The target is the CI repressor from Acetobacter.

Target sequence: MKTVHEIIAEMGGTRKAARLLSLPPSTVQSWKAKGRIPAERVLEIEAASGIDRACLRPDLFGDEQKVNEGIAA

Starting minibinder sequence: SEEEEEAEEAALMAEAAALEQQMPPEILRMLGTLLEKMAKSAGPEDFDPDTKKLIKKLKKKGGPKGRRLVDLHIELVARRAARRAQ

The predicted pose of the binder on its target:
Amino acid sequence: MKTVHEIIAEMGGTRKAARLLSLPPSTVQSWKAKGRIPAERVLEIEAASGIDRACLRPDLFGDEQKVNEGIAA
Amino acid sequence: SEEEEEAEEAALMAEAAALEQQMPPEILRMLGTLLEKMAKSAGPEDFDPDTKKLIKKLKKKGGPKGRRLVDLHIELVARRAARRAQ
């Protein structure tokens, strides 16, 4: 699991992440305070960072959880 | 202005986040799939049939709060599409 702080650090920090996403730095800071990437930003952040959407929001993009195995492909 | 546009988006996002916290895991997985499908379209007028079907299904299964959540996301897609078209 990757924290929001780790995600933003991988993007080069709050100011750089905000620049890459064309958002105010205060918006990116709010994600860190909430501990959650907004659902509508996940694909955009994936494109900017290379971090898989399932790592950003496993509740939205994780596998269907139908199987008990941990075999993810 | 950019500030007004950002504030309006932030309000829509805050309401969506609040509704999202009230959704069961099945609805959240459907929302994730919907977000992927919507991202492939230039805007809401270009949603393909599979996307439209999922919107209807999600609105049905999600009840009034799920319906609102879907509508908020469609509005966010519309706003971003309009901005990118400029």
């Amino acid at each position: 699991m990757k924290t929001v702080h780790e995600i933003i650090a991988e993007m080069g920090g709050t100011r750089k992440a905000a620049r890459l996403l064309s958002l105010p730095p205060s918006t990116v800071q709010s994600w860190k305070a909430k501990g959650r990437i907004p659902a509508e930003r996940v694909l955009e952040i994936e494109a900017a960072s290379g971090i898989d959407r399932a790592c950003l929001r496993p509740d939205l993009f994780g596998d269907e959880q139908k199987v008990n195995e941990g075999i993810a492909a | 202005s950019e500030e007004e546009e950002e504030a309006e988006e932030a309000a829509l996002m805050a309401e969506a986040a609040a509704l999202e916290q009230q959704m069961p895991p099945e609805i959240l997985r459907m929302l994730g799939t919907l977000l992927e499908k919507m991202a492939k379209s230039a805007g809401p007028e270009d949603f393909d049939p599979d996307t439209k079907k999922l919107i209807k299904k999600l609105k049905k299964k999600g009840g009034p709060k799920g319906r609102r959540l879907v509508d908020l996301h469609i509005e966010l897609v519309a706003r971003r599409a309009a901005r990118r078209a400029q």

All structures and outcomes here come from computed predictions, not from measurements.

Note re E9->L + E20->Y + E36->I in the binder: predicted affinity falls far below that of the starting design, which stays the current lead. In the lead, E20 forms salt bridges with target R36 and R57, E36 forms one with target R53, and E9 grazes target R41. The variant has no reliable pose. Removing three acids that face arginines is a plausible cause, though their shares cannot be separated.

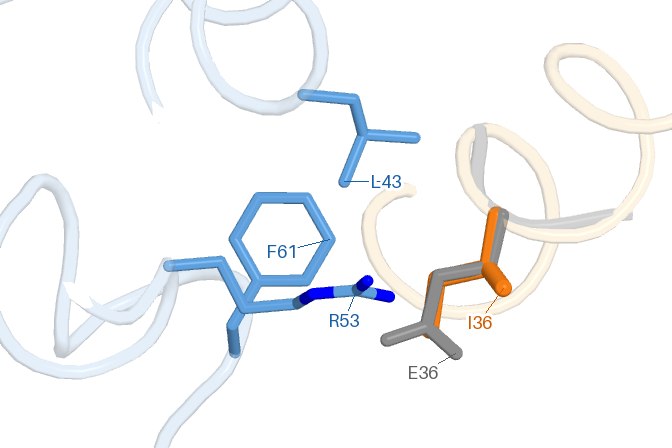
E36->I overlaid on the earlier pose near target L43, R53 and F61, with the old side chain gray, the new one orange and target residues blue. These views use one predicted model apiece and draw its polar contacts as dashes; a bond that most other predictions lack is treated as absent in the text.

Following M13->S + E20->P + L28->A, the binder is predicted to bind far less tightly, and it cannot be placed with confidence. In the lead, M13 rests on target P38, E40 and R41, and L28 on target D59 and L60. Shortening both probably costs packing, while proline removes the charge at 20 and may distort helix 1.

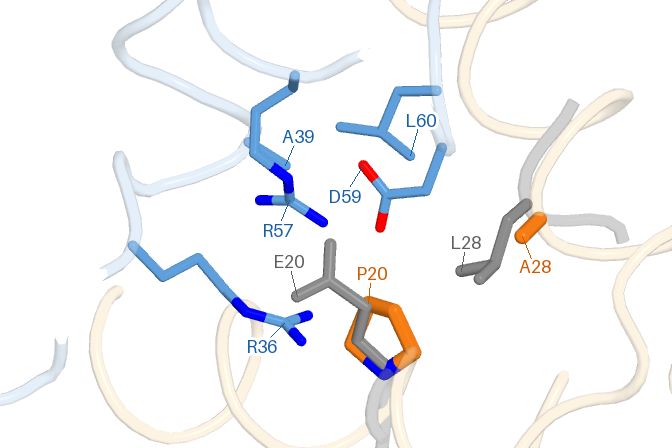
E20->P and L28->A overlaid on the earlier pose, with target R36, R57, D59 and L60.

When E6->Q + A39->R + L76->I is modeled, the complex is about as stable as before, and the lead is kept. Binder position 39, in helix 2, goes from brushing target L43 to lying against it. Position 76, in helix 4, loses its contact with target E40, and position 6 has no steady partner either way. The gain and loss may cancel, or both may be minor.

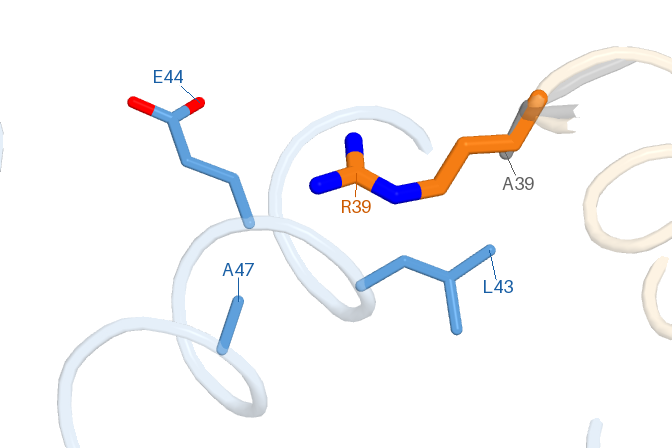
A39->R beside target L43, E44 and A47.

Entry for E36->I + D50->E + R80->A. Predicted outcome: no real change in affinity, so nothing is carried forward. Binder I36 still lies against target R53 and F61, without the salt bridge. A80 gives up a backbone hydrogen bond to target E40, but also removes a positive charge near target R41. Position 50 has no steady contact, and binder R29 gains a salt bridge with target D63. The charge at 36 appears dispensable in this combination.

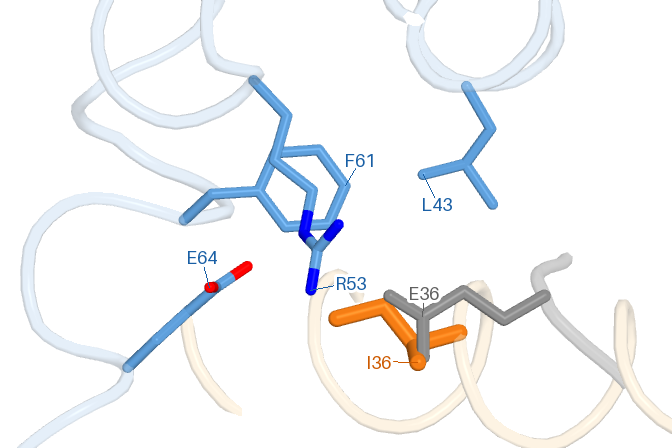
E36->I among target L43, R53, F61 and E64.

The predicted outcome of E9->A + L28->M + R29->L is a large loss of binding, with no dependable pose. In the lead, L28 sits against target D59 and L60, while R29 lightly touches the acidic stretch around target D59, D63 and E64. Flexible methionine may fit less well, and positions 9 and 29 both lose charges that complement the nearby target surface.

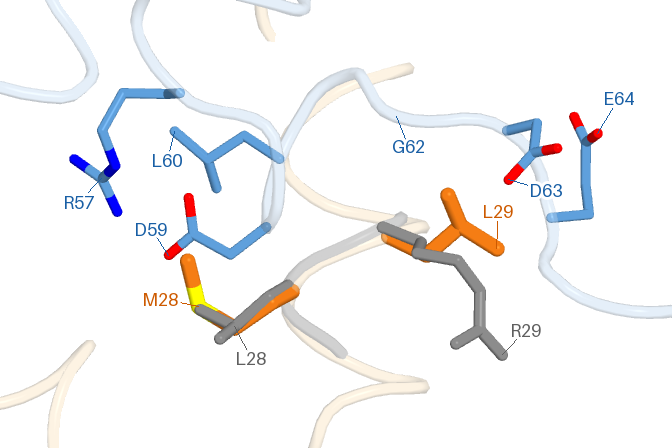
L28->M and R29->L overlaid on the earlier pose, with target D59, L60, D63 and E64.

Note re E20->K + R29->L + R84->Q: predicted affinity weakens, and the binder docks differently. K20 hydrogen-bonds to the backbone of target D59 instead of pairing with target R36 and R57. L29 now lies on target V42, L43 and F61, and position 84 remains unengaged. Repulsion between the lysine and the arginines may help drive the move.

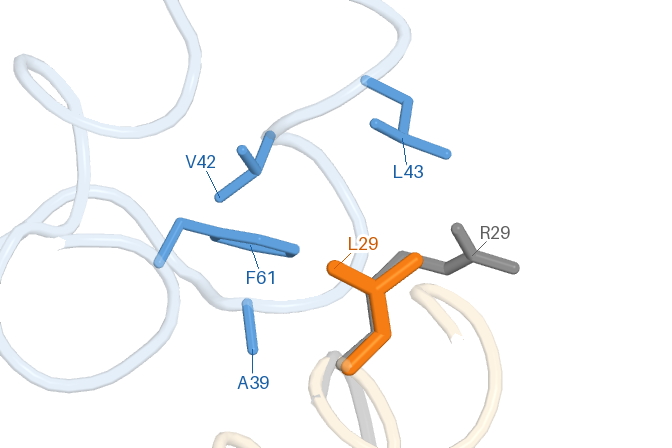
R29->L near target A39, V42, L43 and F61, with the old binder overlaid on the new pose.

Following M13->Y + E20->L + L35->K, the binder is expected to hold the target much less tightly. No trustworthy pose emerges. In the lead, L35 of helix 2 nestles against target A39 and F61, a nonpolar patch where burying lysine would probably be costly. Leucine at 20 cannot form salt bridges, and tyrosine adds bulk at 13.

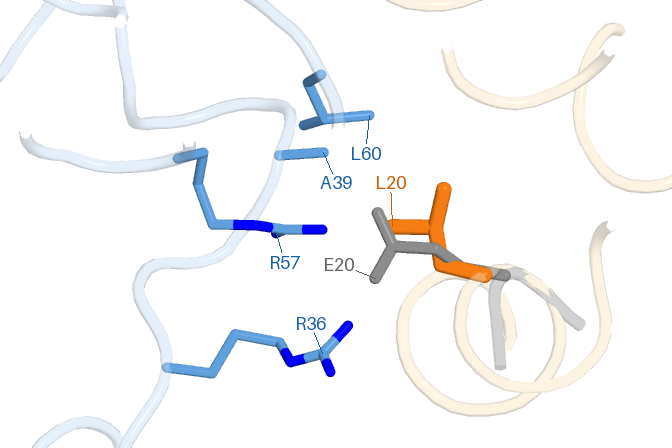
E20->L overlaid on the earlier pose, with target R36, A39, R57 and L60.

When R29->E + E36->K + R84->M is modeled, the complex is strongly destabilized and its geometry is uncertain. Judging from the lead, E29 would face the target's acidic stretch and K36 would face target R53, turning two attractions into repulsions. Binder R84 has no lasting contact to lose.

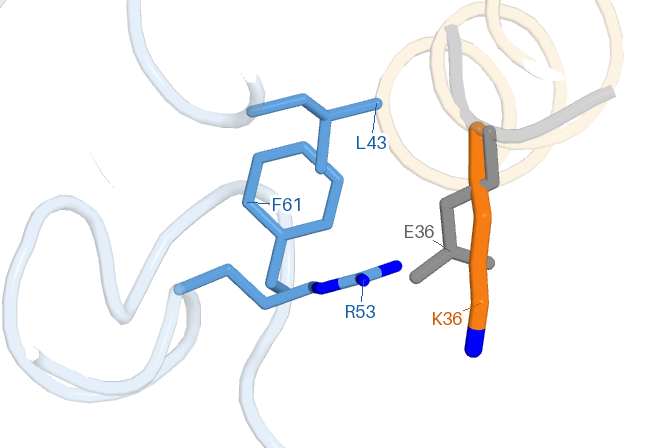
E36->K overlaid on the earlier pose, with target L43, R53 and F61.

Entry for M13->T + A14->E + L72->A. Predicted outcome: gain of affinity, and this variant becomes the current lead. T13 touches fewer residues than methionine, but keeps target P38 and adds a hydrogen bond to target E40. Position 14, previously without a partner, now lies against target K34 and forms a salt bridge with it. Position 72 has no steady contact before or after. The two new polar links from helix 1 are the likely source of the gain, although neither is tested alone.

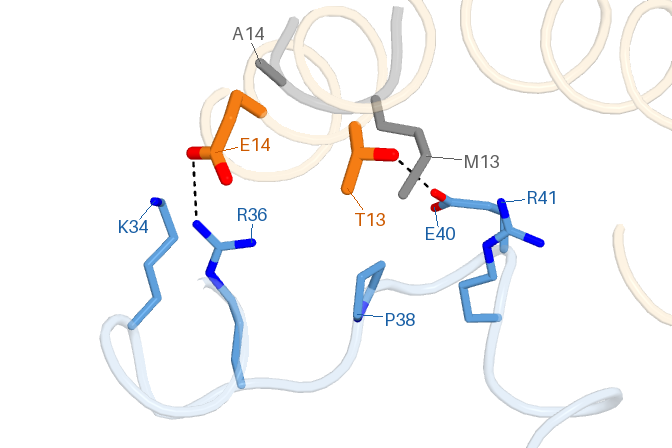
M13->T and A14->E with target K34, R36, P38, E40 and R41.

The predicted outcome of E9->L + T13->V + L31->V is no real change in binding, and the current lead stands. L9 drops the salt bridge that E9 makes with target R41 in this lead. V13, similar in shape to threonine, keeps target P38 without the hydrogen bond, and V31 still reaches target L60. Binder H73 leaves target E40, while binder E20 no longer sits close to the like-charged target D59. That relief may offset the losses, or the lost links may be worth little.

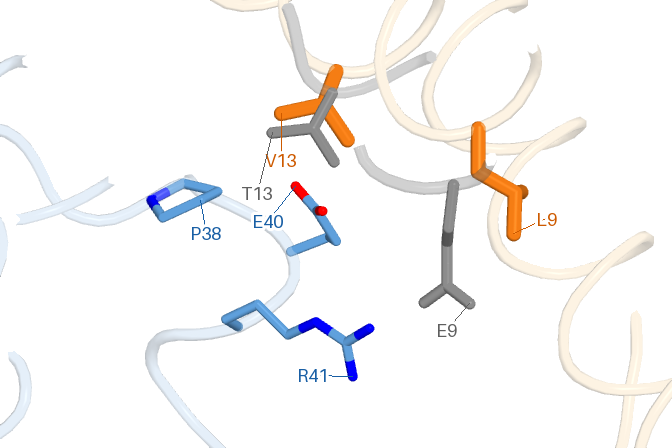
T13->V and E9->L with target P38, E40 and R41.

Note re E6->N + T13->Y + A17->Y: predicted affinity weakens. Y13 touches target P38 but loses the hydrogen bond to target E40. Y17 makes a new contact with target R36, and position 6 stays uninvolved. The pose shifts, suggesting that this face of helix 1 has too little room for two aromatic rings.

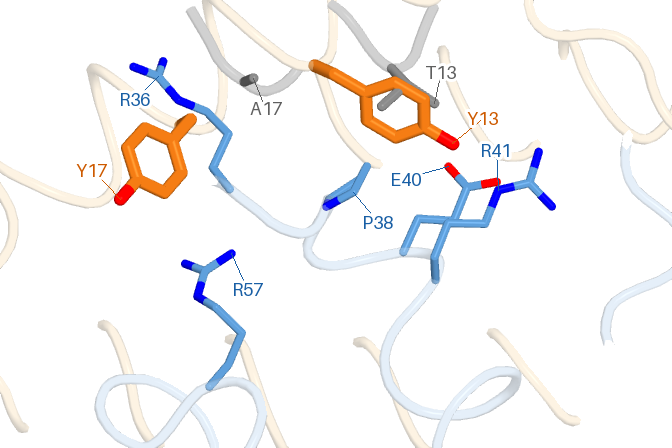
T13->Y and A17->Y with target R36, P38, E40, R41 and R57.

Following E9->R + E14->R + L28->K, predicted binding is far weaker, and no reliable pose is found. The lead's E9 and E14 pair with target R41 and K34, so arginines would put like charges together at both sites. Lysine at 28 could in principle pair with target D59, but is probably a poor replacement for leucine against target L60.

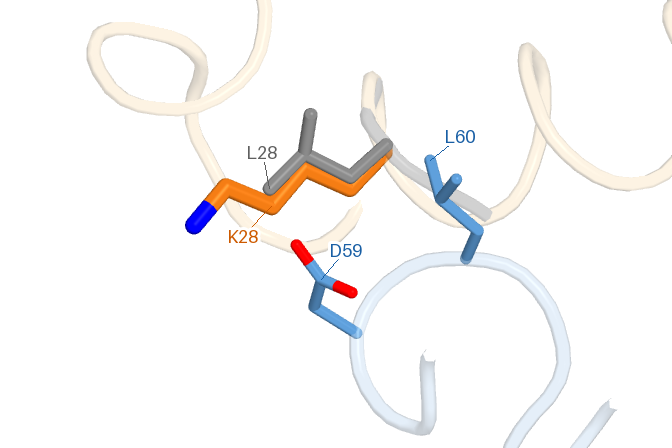
L28->K overlaid on the earlier pose, with target D59 and L60.

When L28->W + L35->F + E36->D is modeled, the complex is greatly destabilized, leaving the binder's placement unclear. All three helix 2 substitutions keep their broad chemical class but change size. The aromatics may crowd target L60, A39 and F61, where the leucines fit, and aspartate may be too short to reach target R53. Hydrophobic character alone does not seem sufficient here.

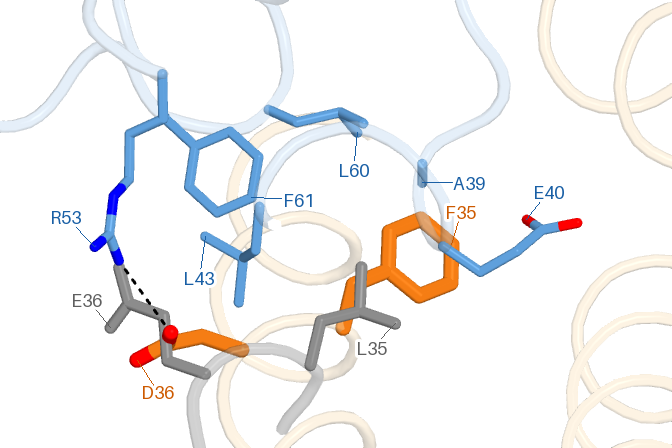
L35->F and E36->D with target A39, L43, R53, L60 and F61.

Entry for E6->T + E20->T + L76->I. Predicted outcome: a large loss of affinity, without a credible pose. Threonine cannot replace the salt bridge from E20 to target R57. Position 6 has no steady contact, and L76->I, beside target E40, was tolerated in an earlier combination. Suspicion therefore falls mainly on position 20, even though the lead's glutamate there sits near the acidic target D59.

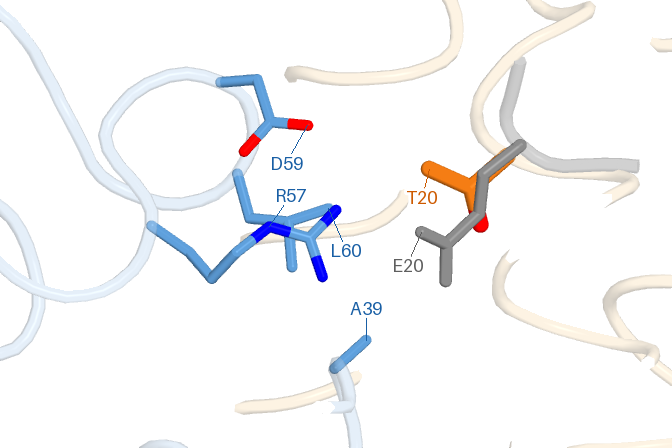
E20->T overlaid on the earlier pose, with target A39, R57, D59 and L60.

The predicted outcome of E14->N + L35->Q + E36->A is a steep loss of binding. The binder adopts another pose, in which none of the three new residues holds on to the target. Gone are their salt bridges to target K34 and R53 and their packing against target A39 and F61. Weakening helices 1 and 2 together probably leaves too little to fix the orientation.

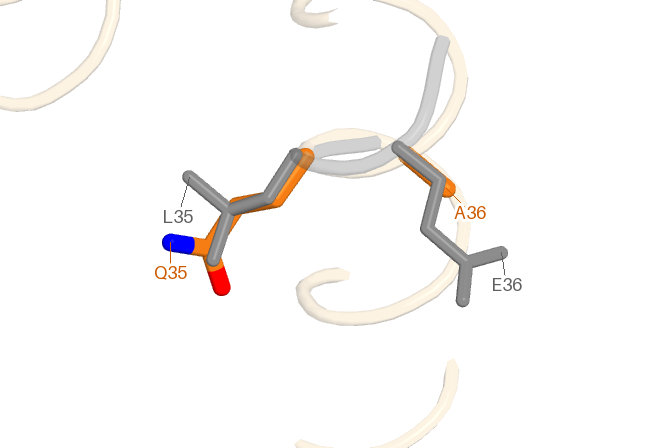
E36->A and L35->Q, with the old binder overlaid on the new pose.

Note re T13->R + A17->D + R80->Y: predicted affinity drops. There are new links, from R13 to target E40 and D17 to target R36 as salt bridges, while Y80 replaces a salt bridge to target E44 with a hydrogen bond and packing. However, binder R13 and R83 both come close to target R41, E14 loses its salt bridge with target K34, and H73 leaves target E40. The repulsion and lost contacts apparently outweigh the new pairs.

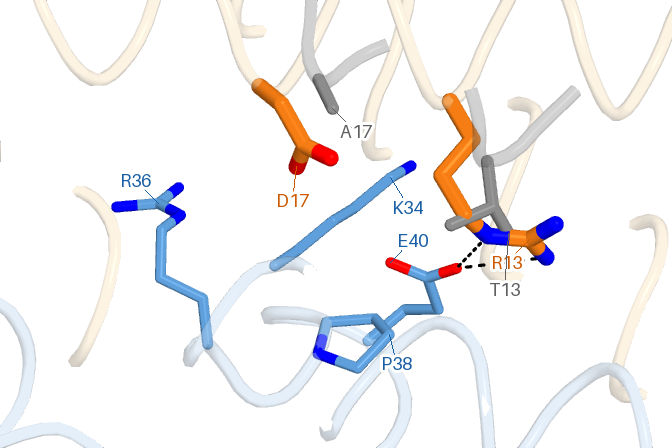
T13->R and A17->D with target K34, R36, P38 and E40.

Following E9->M + E20->A + A39->P, the binder is predicted to bind much more weakly. It sits in a different pose, with the salt bridges from positions 9 and 20 to target R41 and R57 gone. A20 ends up against target E44, and neither M9 nor P39 has a steady partner. Losing the acids probably frees helix 1, and proline may also disturb helix 2.

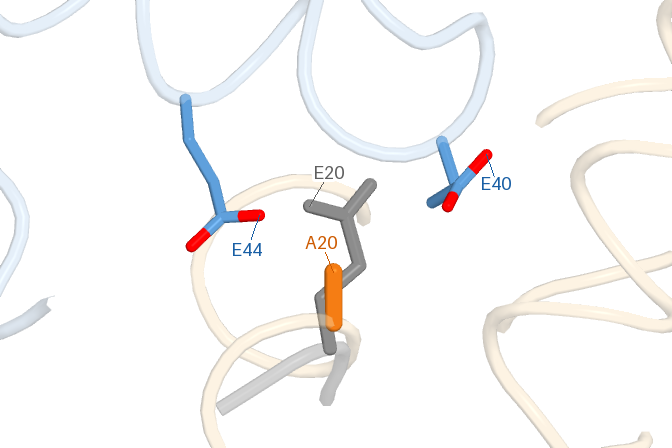
E20->A near target E40 and E44, with the old binder overlaid on the new pose.

When E6->Q + K37->L + R80->H is modeled, the complex is stabilized, and this variant becomes the current lead. Positions 6 and 37 make no steady target contact before or after. H80 only skims target E40 and R41, giving up arginine's salt bridge with target E44 but also its like-charge approach to target R41. Binder E20 is also no longer close to target D59. Reduced repulsion may contribute, but the contacts do not fully explain the gain.

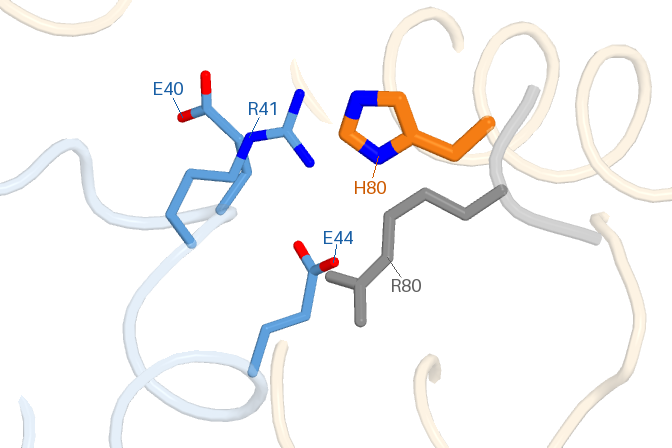
R80->H with target E40, R41 and E44.

This lead is the best design overall, with predicted binding far better than the start. It carries E6->Q + M13->T + A14->E + K37->L + L72->A + R80->H.

Final sequence: SEEEEQAEEAALTEEAAALEQQMPPEILRMLGTLLELMAKSAGPEDFDPDTKKLIKKLKKKGGPKGRRLVDAHIELVARHAARRAQ

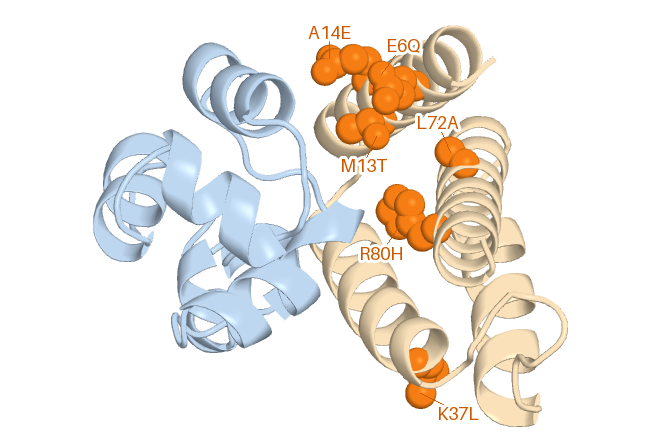
The whole final complex, with the target pale blue, the binder pale orange and side chains that differ from the start as orange spheres.

Against this target, the predictions favor an acidic helix 1 facing the basic residues: binder E9 with target R41, E14 with target K34 and R36, and E20 with target R57. Glutamate at 20 has the strongest support, since every variant replacing it fares worse, though always alongside other substitutions. E9 can be spared in at least one combination. Compact residues appear to suit the positions between these acids, with threonine or valine at 13 against target P38 and alanine at 17 against target R36.

On helix 2, the predictions favor aliphatic side chains of moderate size: L28 on target D59 and L60, leucine or valine at 31 on target L60, and L35 on target A39 and F61. Binder E36 pairs with target R53 and touches target F61, though isoleucine is tolerated there in one combination. Binder R29 hydrogen-bonds to the backbone of target G62. On helix 4, H73 and L76 rest on target E40, and position 80 does not need arginine.

The models argue against positive charges facing target K34, R41, R53 or R57, against bulky aromatics at binder 13, 17, 28 or 35, against polar replacements for L28 or L35, and against proline in the contacting helices.